# Antibody substitutions against MoaD

Our target is the bacterial molybdenum cofactor biosynthesis protein MoaD: MEIKVRLFATLREGRGKELMISLDDHPTTQMIIDQLNIKKEDVAILLINGRDGALDRVLEKTDVVSLFPPVGGG

Our starting antibody Fv, numbered sequentially along its heavy (H:) and light (L:) chains: VH: QVQLQESGPGLVKPSETLSLTCTVSGGSIEFNVWSWIRQPPGKGLEWIGYIYSTGKAKYNPSLKSRVTISVDTAKNQFSLNLNSVTAADTAVYYCARVGYFLQGDRIYIAWLEVWGQGTPVTVSS VL: DIVMTQSPLSLPVTPGEPASMSCRSSQSLVNSDGTSLLDWYLQKPGQSPQLLIYLASNRASGVSDRFSGSGSGTNFTLKISRVEAEDVGVYYCMQSRKLPFTFGPGTKVDIK

The two are predicted to dock like this:
């Protein structure tokens, strides 16, 4: 199963803006960040289809995961 | 629905540290932004700072030398420590969840979406 | 710091009639994508503040359509189409365009 992942800011370094990540059964966002060598503590905001997400939520092939590092205020 | 509750001592002696905790229920503290705000008696609101659940924080420069905000994800709580308090630190202290939005390639940390009930703190001998 | 001002500071109102108040900022609150980072809060007597309007004109969840926000840049307006007794309190604007976040001094709305 391939999952679309969007990366923002410093998370793009060495990875790009948008990736297709191949995962086996019951893919989760935790598996995505592990495969990308992104630490949980480097993800400040996690979105699944533009809504609040979770690391252990099982993903569907149409899902889009977006990962944001901590950023400054507005 | 996410709910926030402040707790801590209502009376603190001058020069000591004010310590407050905000307990989050009805939702997870993770992957969110959390803020402290205060209101001195009969006065307006002052933003103290905010913290990402990762532990990265931003503070009002007026308080930055004295303030620390921290997160305990295991307890679903975040806290405020304010060192070396004076009578000027007497206020009602509020915790809040900070709203954010994606626009273009950027995320903006913006409005104070959900507020706790507030806890009054008096700094007095 | 961005200085926020509000007028009037005291607004006596009659139930059933419209009310209007303004908020101004010392700097533009428009971000690079054209959005004004200005929010409105109501603090009813004895209560914590509650979000009414975010990003100048969007009503928060559960907020009556009697409330509307408008404006851009440095000049913003909050309107109540028909005042009700439960609208009494202090209305604060806040900017989130730059740190530190700053509030206006409030407009106190009271029934005449």
């Amino acid at each position: 199963m391939e999952i679309k992942v969007r990366l923002f800011a410093t998370l793009r370094e060495g990875r790009g803006k948008e990736l297709m990540i191949s995962l086996d059964d019951h893919p989760t966002t935790q598996m995505i960040i592990d495969q990308l060598n992104i630490k949980k503590e480097d993800v400040a905001i996690l979105l699944i289809n533009g809504r609040d997400g979770a690391l252990d939520r099982v993903l569907e092939k149409t899902d889009v995961v977006s990962l944001f590092p901590p950023v400054g205020g507005g | 629905q996410v709910q926030l509750q402040e707790s801590g001592p209502g009376l603190v002696k001058p020069s000591e540290t004010l310590s407050l905790t905000c307990t989050v229920s009805g939702g997870s503290i993770e992957f969110n932004v959390w803020s402290w705000i205060r209101q001195p008696p009969g006065k307006g609101l002052e933003w103290i700072g905010y913290i990402y659940s990762t532990g990265k924080a931003k503070y009002n420069p007026s308080l930055k030398s004295r303030v620390t905000i921290s997160v305990d994800t295991a307890k679903n709580q975040f806290s405020l420590n304010l060192n070396s308090v004076t009578a000027a630190d007497t206020a009602v202290y509020y915790c809040a969840r900070v709203g954010y939005f994606l626009q273009g390639d950027r995320i903006y940390i913006a409005w104070l979406e959900v507020w706790g009930q507030g806890t009054p703190v008096t700094v007095s001998s | 710091d961005i200085v926020m001002t509000q007028s009037p500071l005291s607004l006596p109102v009659t139930p059933g009639e419209p009310a209007s108040m303004s908020c101004r900022s010392s700097q533009s609150l428009v971000n690079s994508d054209g959005t004004s980072l200005l929010d409105w809060y109501l603090q009813k007597p004895g209560q914590s503040p509650q979000l009414l309007i975010y990003l100048a004109s969007n009503r928060a969840s559960g907020v009556s359509d009697r409330f509307s926000g408008s404006g851009s840049g440095t000049n913003f307006t909050l309107k109540i189409s028909r005042v009700e007794a439960e609208d009494v309190g202090v209305y604060y604007c806040m900017q989130s365009r730059k740190l530190p976040f700053t509030f206006g001094p409030g407009t106190k709305v009271d029934i005449k």

Every structure and outcome here is computed, so each verdict reflects a predicted interface and no assay.

## Trial 1: H:F31Y

Predicted engagement of the target by the H:F31Y variant wanes. In the parent, H:Phe31 of CDR-H1 rests against the target's Val43, Leu46 and Leu55 (from here on, target residues carry no prefix). Tyrosine adds a hydroxyl that this greasy patch may not accommodate, but the variant cannot be placed reliably, so that is only an inference. We keep the parent.

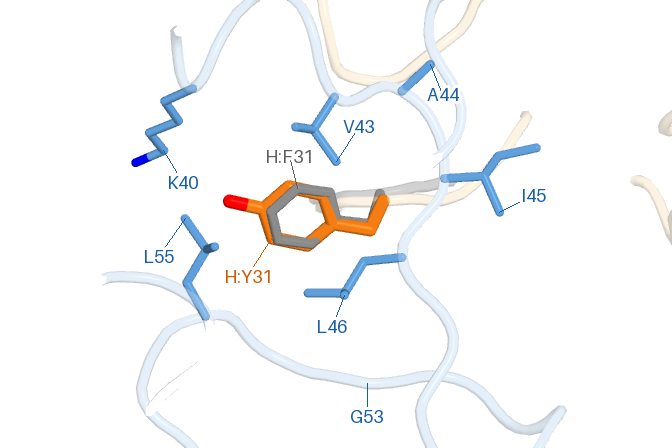
H:F31Y near Val43, Leu46 and Leu55, with the old side chain gray, the new one orange and target residues blue. In every panel, a dashed line is a polar contact in that particular model; the text goes by what most predictions agree on, which may be fewer bonds.

## Trial 2: H:K58Y

My guess from the modelling is that H:K58Y strengthens binding. H:Lys58, in CDR-H2, only grazes Gly72. Tyrosine lies against Val71 and Gly72 and hydrogen-bonds to the Gly72 backbone. Glycines leave the main chain exposed, which plausibly suits a flat ring with a polar tip. This variant becomes the parent.

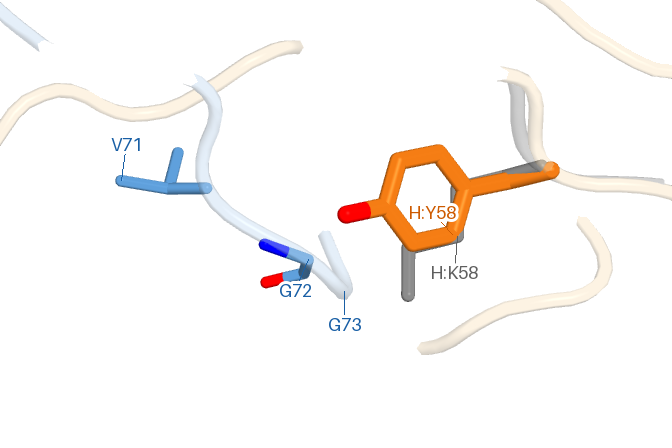
H:K58Y beside Val71, Gly72 and Gly73.

## Trial 3: H:Y52D

With H:Y52D, the binder is predicted to underperform the parent badly. H:Tyr52, also in CDR-H2, covers Ala44, Pro70 and Val71 and hydrogen-bonds to the Val71 backbone. The variant has no dependable pose, but a short, charged aspartate seems a poor replacement for a ring on that nonpolar surface. The tyrosine stays.

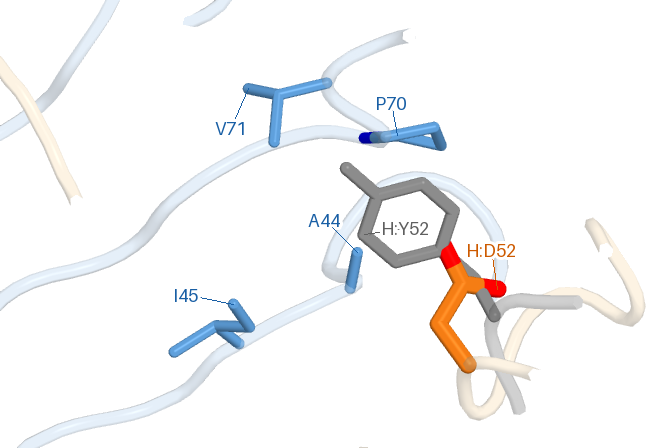
H:Y52D with Ala44, Ile45, Pro70 and Val71.

## Trial 4: H:N32D and H:I107V

Here's my read on H:N32D with H:I107V: probably a loss in predicted affinity. H:Asn32, in CDR-H1, just brushes Ala44, while aspartate there puts a negative charge near Asp52. In CDR-H3, valine keeps the contacts H:Ile107 makes with Ile45 and Phe68. Repulsion is the obvious suspect, though the smaller valine could also contribute. We take neither forward.

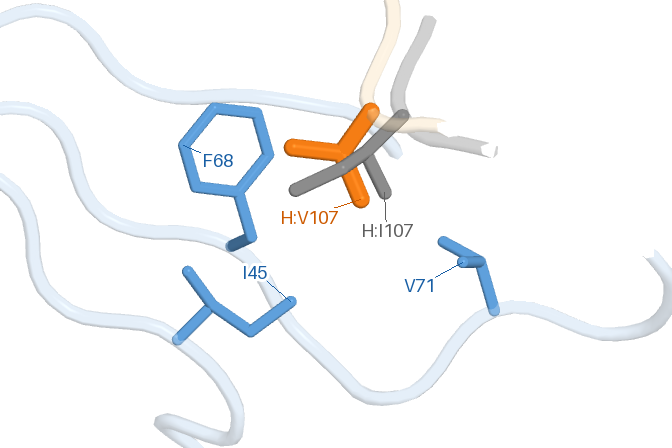
H:I107V with Ile45, Phe68 and Val71.

## Trial 5: H:N32K and H:Y52D

Modelled engagement weakens with H:N32K and H:Y52D together. H:Lys32 reaches Asp52 and forms a salt bridge, while H:Asp52 retains only the tyrosine's contact with Ala44. Nearby, H:Phe31 picks up Ile45, H:Thr54 picks up Pro70, and H:Ile109 settles against Val71.

Notice that the drop is milder than for H:Y52D alone, which suggests the lysine offsets some of the damage. Still, the parent stands.

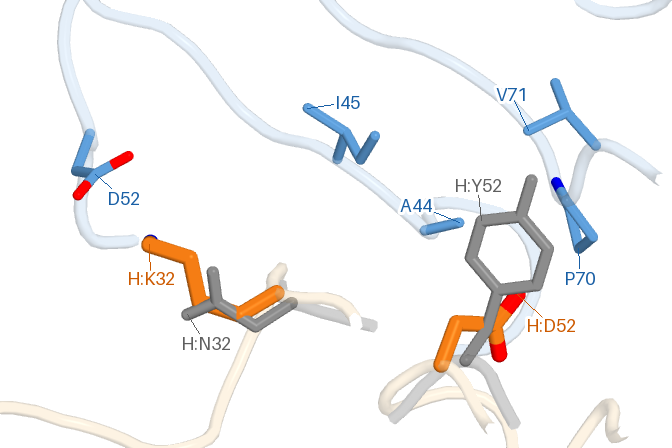
H:N32K and H:Y52D among Ala44, Ile45, Asp52, Pro70 and Val71.

## Trial 6: H:Y52S and H:Y100L

I expect H:Y52S with H:Y100L to weaken binding sharply. In the parent, H:Tyr100 of CDR-H3 leans on Ile45 and hydrogen-bonds to Asp52. A leucine side chain cannot make that bond, and serine offers little of H:Tyr52's surface. The variant's placement is uncertain and the substitutions come together, so we cannot divide the blame. Both are dropped.

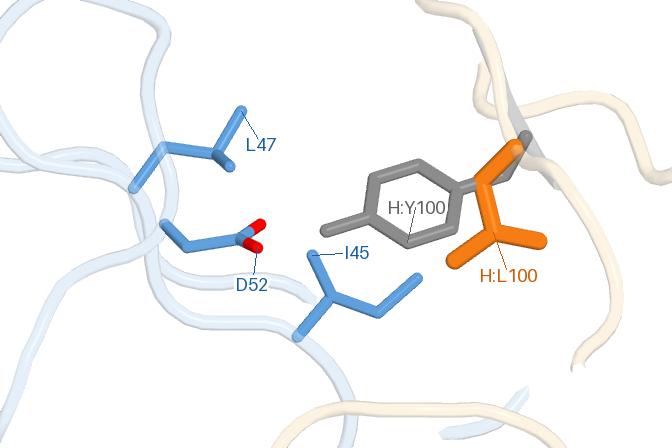
H:Y100L, laid onto the earlier design's pose, with Ile45, Leu47 and Asp52.

## Trial 7: H:Y58K and H:Y100R

Combining H:Y58K and H:Y100R gives a binder computed to trail the parent. H:Arg100 forms a salt bridge with Asp52, as does H:Arg97, but the contact from position H:100 to Ile45 goes. H:Lys58 merely skims Gly72 and Gly73. Although H:Thr54 gains Pro70, H:Tyr52 loses it, and H:Tyr50 and H:Tyr52 lose their hydrogen bonds to the target's backbone.

Undoing trial 2 could explain the decline by itself, so we cannot judge the arginine separately. The parent stays.

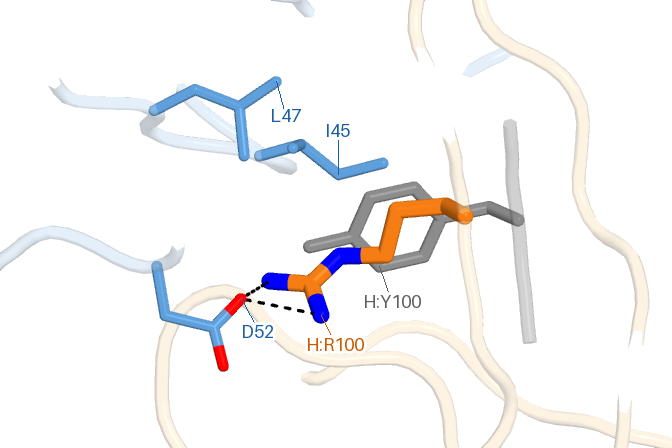
H:Y100R with Ile45, Leu47 and Asp52.

## Trial 8: H:E30D and L:F101A

My read on H:E30D plus L:F101A is that predicted affinity probably falls. In CDR-H1, the shorter aspartate preserves H:Glu30's salt bridge with Lys40, and H:Phe31 gains contact with that lysine. In CDR-L3, alanine gives up L:Phe101's faint touch on Gly74. These small shifts do not clearly explain the result. We keep neither substitution.

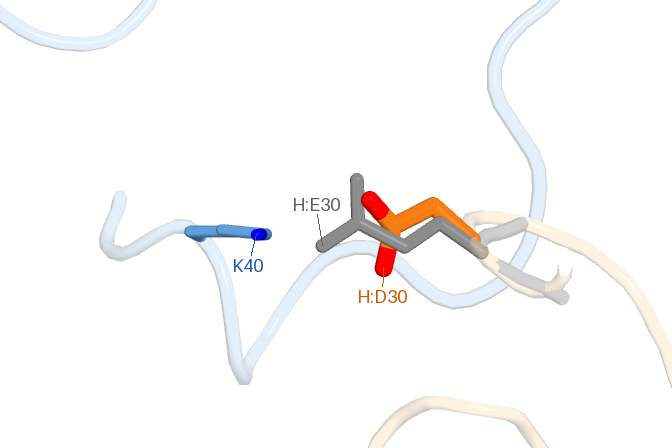
H:E30D beside Lys40.

## Trial 9: H:Y100M

Engagement by the H:Y100M variant is predicted to diminish. Methionine still meets Ile45 but loses the hydrogen bond to Asp52. H:Arg97 now pairs with Asp52 and H:Phe31 reaches Ile45, while H:Thr54 leaves Glu41 and H:Lys56 leaves Pro70. I infer that tyrosine suits this spot because it serves both a nonpolar and an acidic neighbour. We retain it.

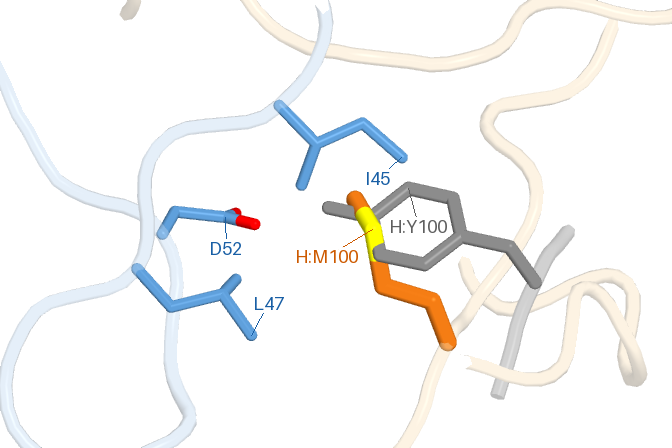
H:Y100M with Ile45, Leu47 and Asp52.

## Trial 10: H:I107L and L:K98Q

My guess is that H:I107L with L:K98Q tightens binding in the model. Leucine touches Ile45 and Phe68, just as isoleucine does. In CDR-L3, L:Lys98 has no consistent target contact, and glutamine only brushes Gly74. Leucine's branching may fit better, but the contacts don't explain the gain, and neither substitution is tested alone. Both enter the parent.

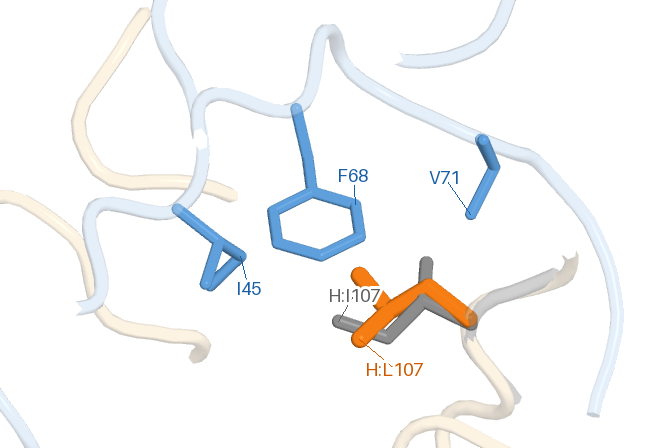
H:I107L with Ile45, Phe68 and Val71.

## Trial 11: H:I109Y

With H:I109Y, the modelled binder falls far behind the parent. H:Ile109, in CDR-H3, lightly touches Val71, Gly73 and Gly74, whereas tyrosine grazes only Val71. Its neighbours also lose their hold: H:Lys56 on Pro70, H:Tyr58 on Val71 and H:Tyr108 on Gly74. The bulky ring may displace the target's C-terminal tail. We leave it out.

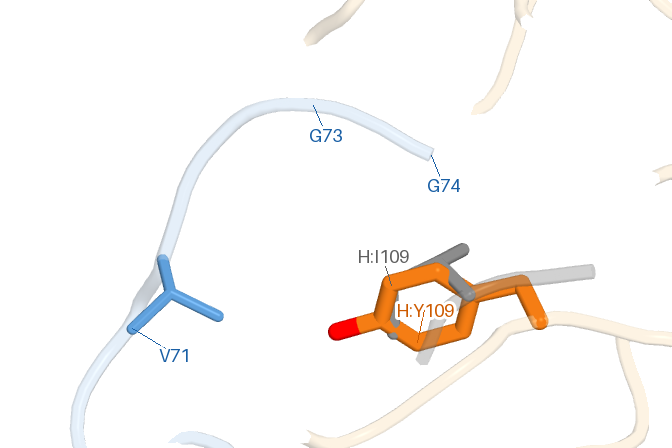
H:I109Y near Val71, Gly73 and Gly74.

## Trial 12: H:Y50E

Here's my read on H:Y50E: probably a large loss in computed affinity. Glutamate keeps the hydrogen bond that H:Tyr50, in CDR-H2, makes to the Gly73 backbone. There are even new contacts, from H:Leu102 to Leu47, the H:Gly104 backbone to Arg6, and H:Ile109 to Val71. However, L:Phe101, which rests on Gly74 in this parent, loses that contact.

This hardly explains so large a drop. Perhaps the ring supports the tail's binding site, or a charge there is costly. The parent is unchanged.

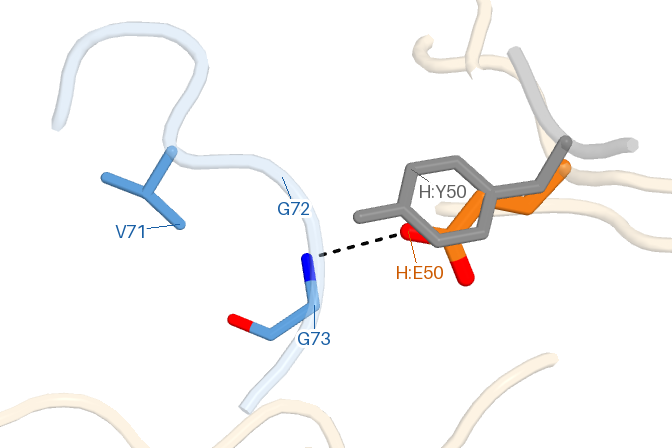
H:Y50E with Val71, Gly72 and Gly73.

## Trial 13: L:F101L

Predicted engagement drops steeply with L:F101L. Leucine makes no lasting target contact where phenylalanine meets Gly74, and H:Tyr108 loses Gly74 too. The two rings may jointly cradle the end of the tail. That would also fit the decline in trial 8, which includes alanine here. Phenylalanine stays.

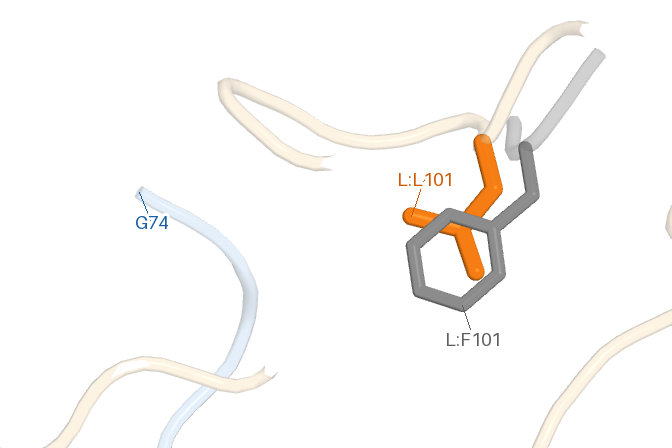
L:F101L beside Gly74.

## Trial 14: H:N32K

I expect H:N32K, on its own, to strengthen binding. Asparagine only skims Ala44 and Ile45, while lysine forms a salt bridge with Asp52. H:Ile109 also gains contact with Gly74. Charge complementarity is the likely reason, consistent with both the decline in trial 4 and the partial rescue in trial 5. This is our new parent.

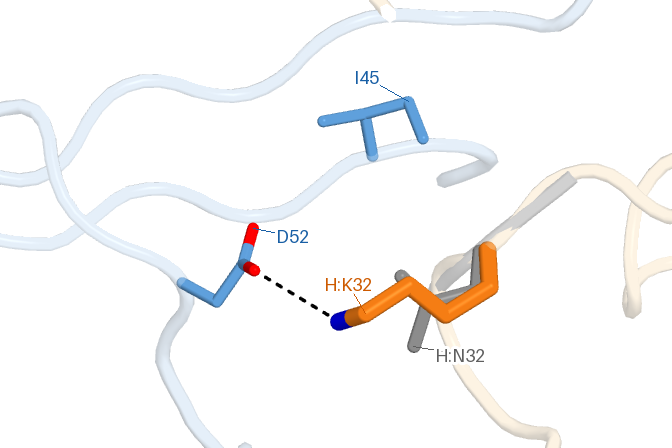
H:N32K with Ile45 and Asp52.

## Trial 15: H:F31L and H:I109K

With H:F31L and H:I109K, the binder is predicted to outperform the parent. Leucine holds Val43 and Leu46 but gives up Leu55. H:Lys109 loses isoleucine's packing against Gly74, keeps the main-chain hydrogen bond to it, and adds hydrogen bonds to the backbones of Val71 and Gly72. Elsewhere, H:Tyr52 gains Ile45, H:Tyr100 presses against Asp52, and H:Arg106 hydrogen-bonds to the Gly74 backbone.

A slender, flexible hydrogen-bond donor plausibly suits the tail's exposed carbonyls, though we cannot credit either substitution alone. Both are carried forward.

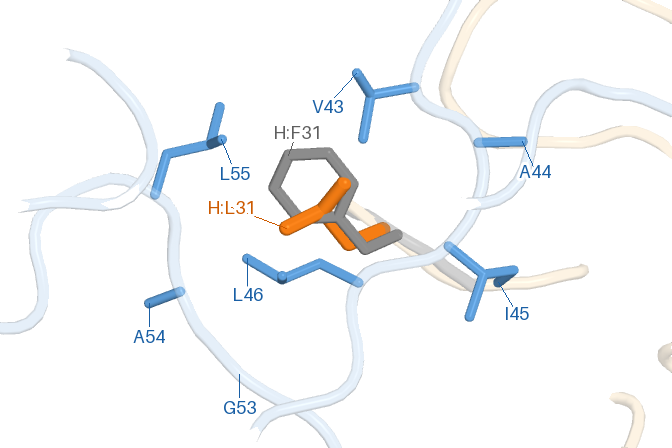
H:F31L near Val43, Leu46 and Leu55.

## The resulting design

The best design carries H:F31L, H:N32K, H:K58Y, H:I107L, H:I109K and L:K98Q. It is predicted to bind far better than the start, with a confidently modelled interface.

Its sequence is: VH: QVQLQESGPGLVKPSETLSLTCTVSGGSIELKVWSWIRQPPGKGLEWIGYIYSTGKAYYNPSLKSRVTISVDTAKNQFSLNLNSVTAADTAVYYCARVGYFLQGDRLYKAWLEVWGQGTPVTVSS VL: DIVMTQSPLSLPVTPGEPASMSCRSSQSLVNSDGTSLLDWYLQKPGQSPQLLIYLASNRASGVSDRFSGSGSGTNFTLKISRVEAEDVGVYYCMQSRQLPFTFGPGTKVDIK

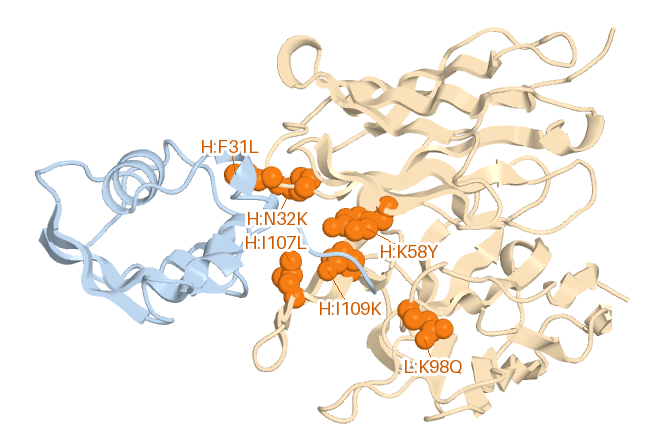
The whole final complex, with the target pale blue, the binder pale orange and side chains that differ from the start as orange spheres.

## What this target wants

Along the tail, from Pro70 to Gly74, the predictions favor aromatic surfaces and hydrogen bonds to the backbone. That means tyrosines at H:50, H:52 and H:58, phenylalanine at L:101 and, as part of a paired change, lysine at H:109. H:Arg106, H:Tyr108 and L:Leu99 also hold the tail, though they are never varied.

On the target's strands, they favor nonpolar side chains: H:Leu31 at Leu46 and neighbouring Val43, H:Leu107 at Ile45 and Phe68, and the untested H:Leu102 at Phe8 and Phe68. Around Asp52, they favor a positive charge at H:32 and tyrosine at H:100. The model also retains salt bridges from H:Glu30 to Lys40 and from H:Asp105 to Arg12.

The predictions argue against replacing the rings at H:50, H:52, H:100 and L:101, against tyrosine at H:31 or H:109 and, less certainly, against an acid at H:32 facing Asp52.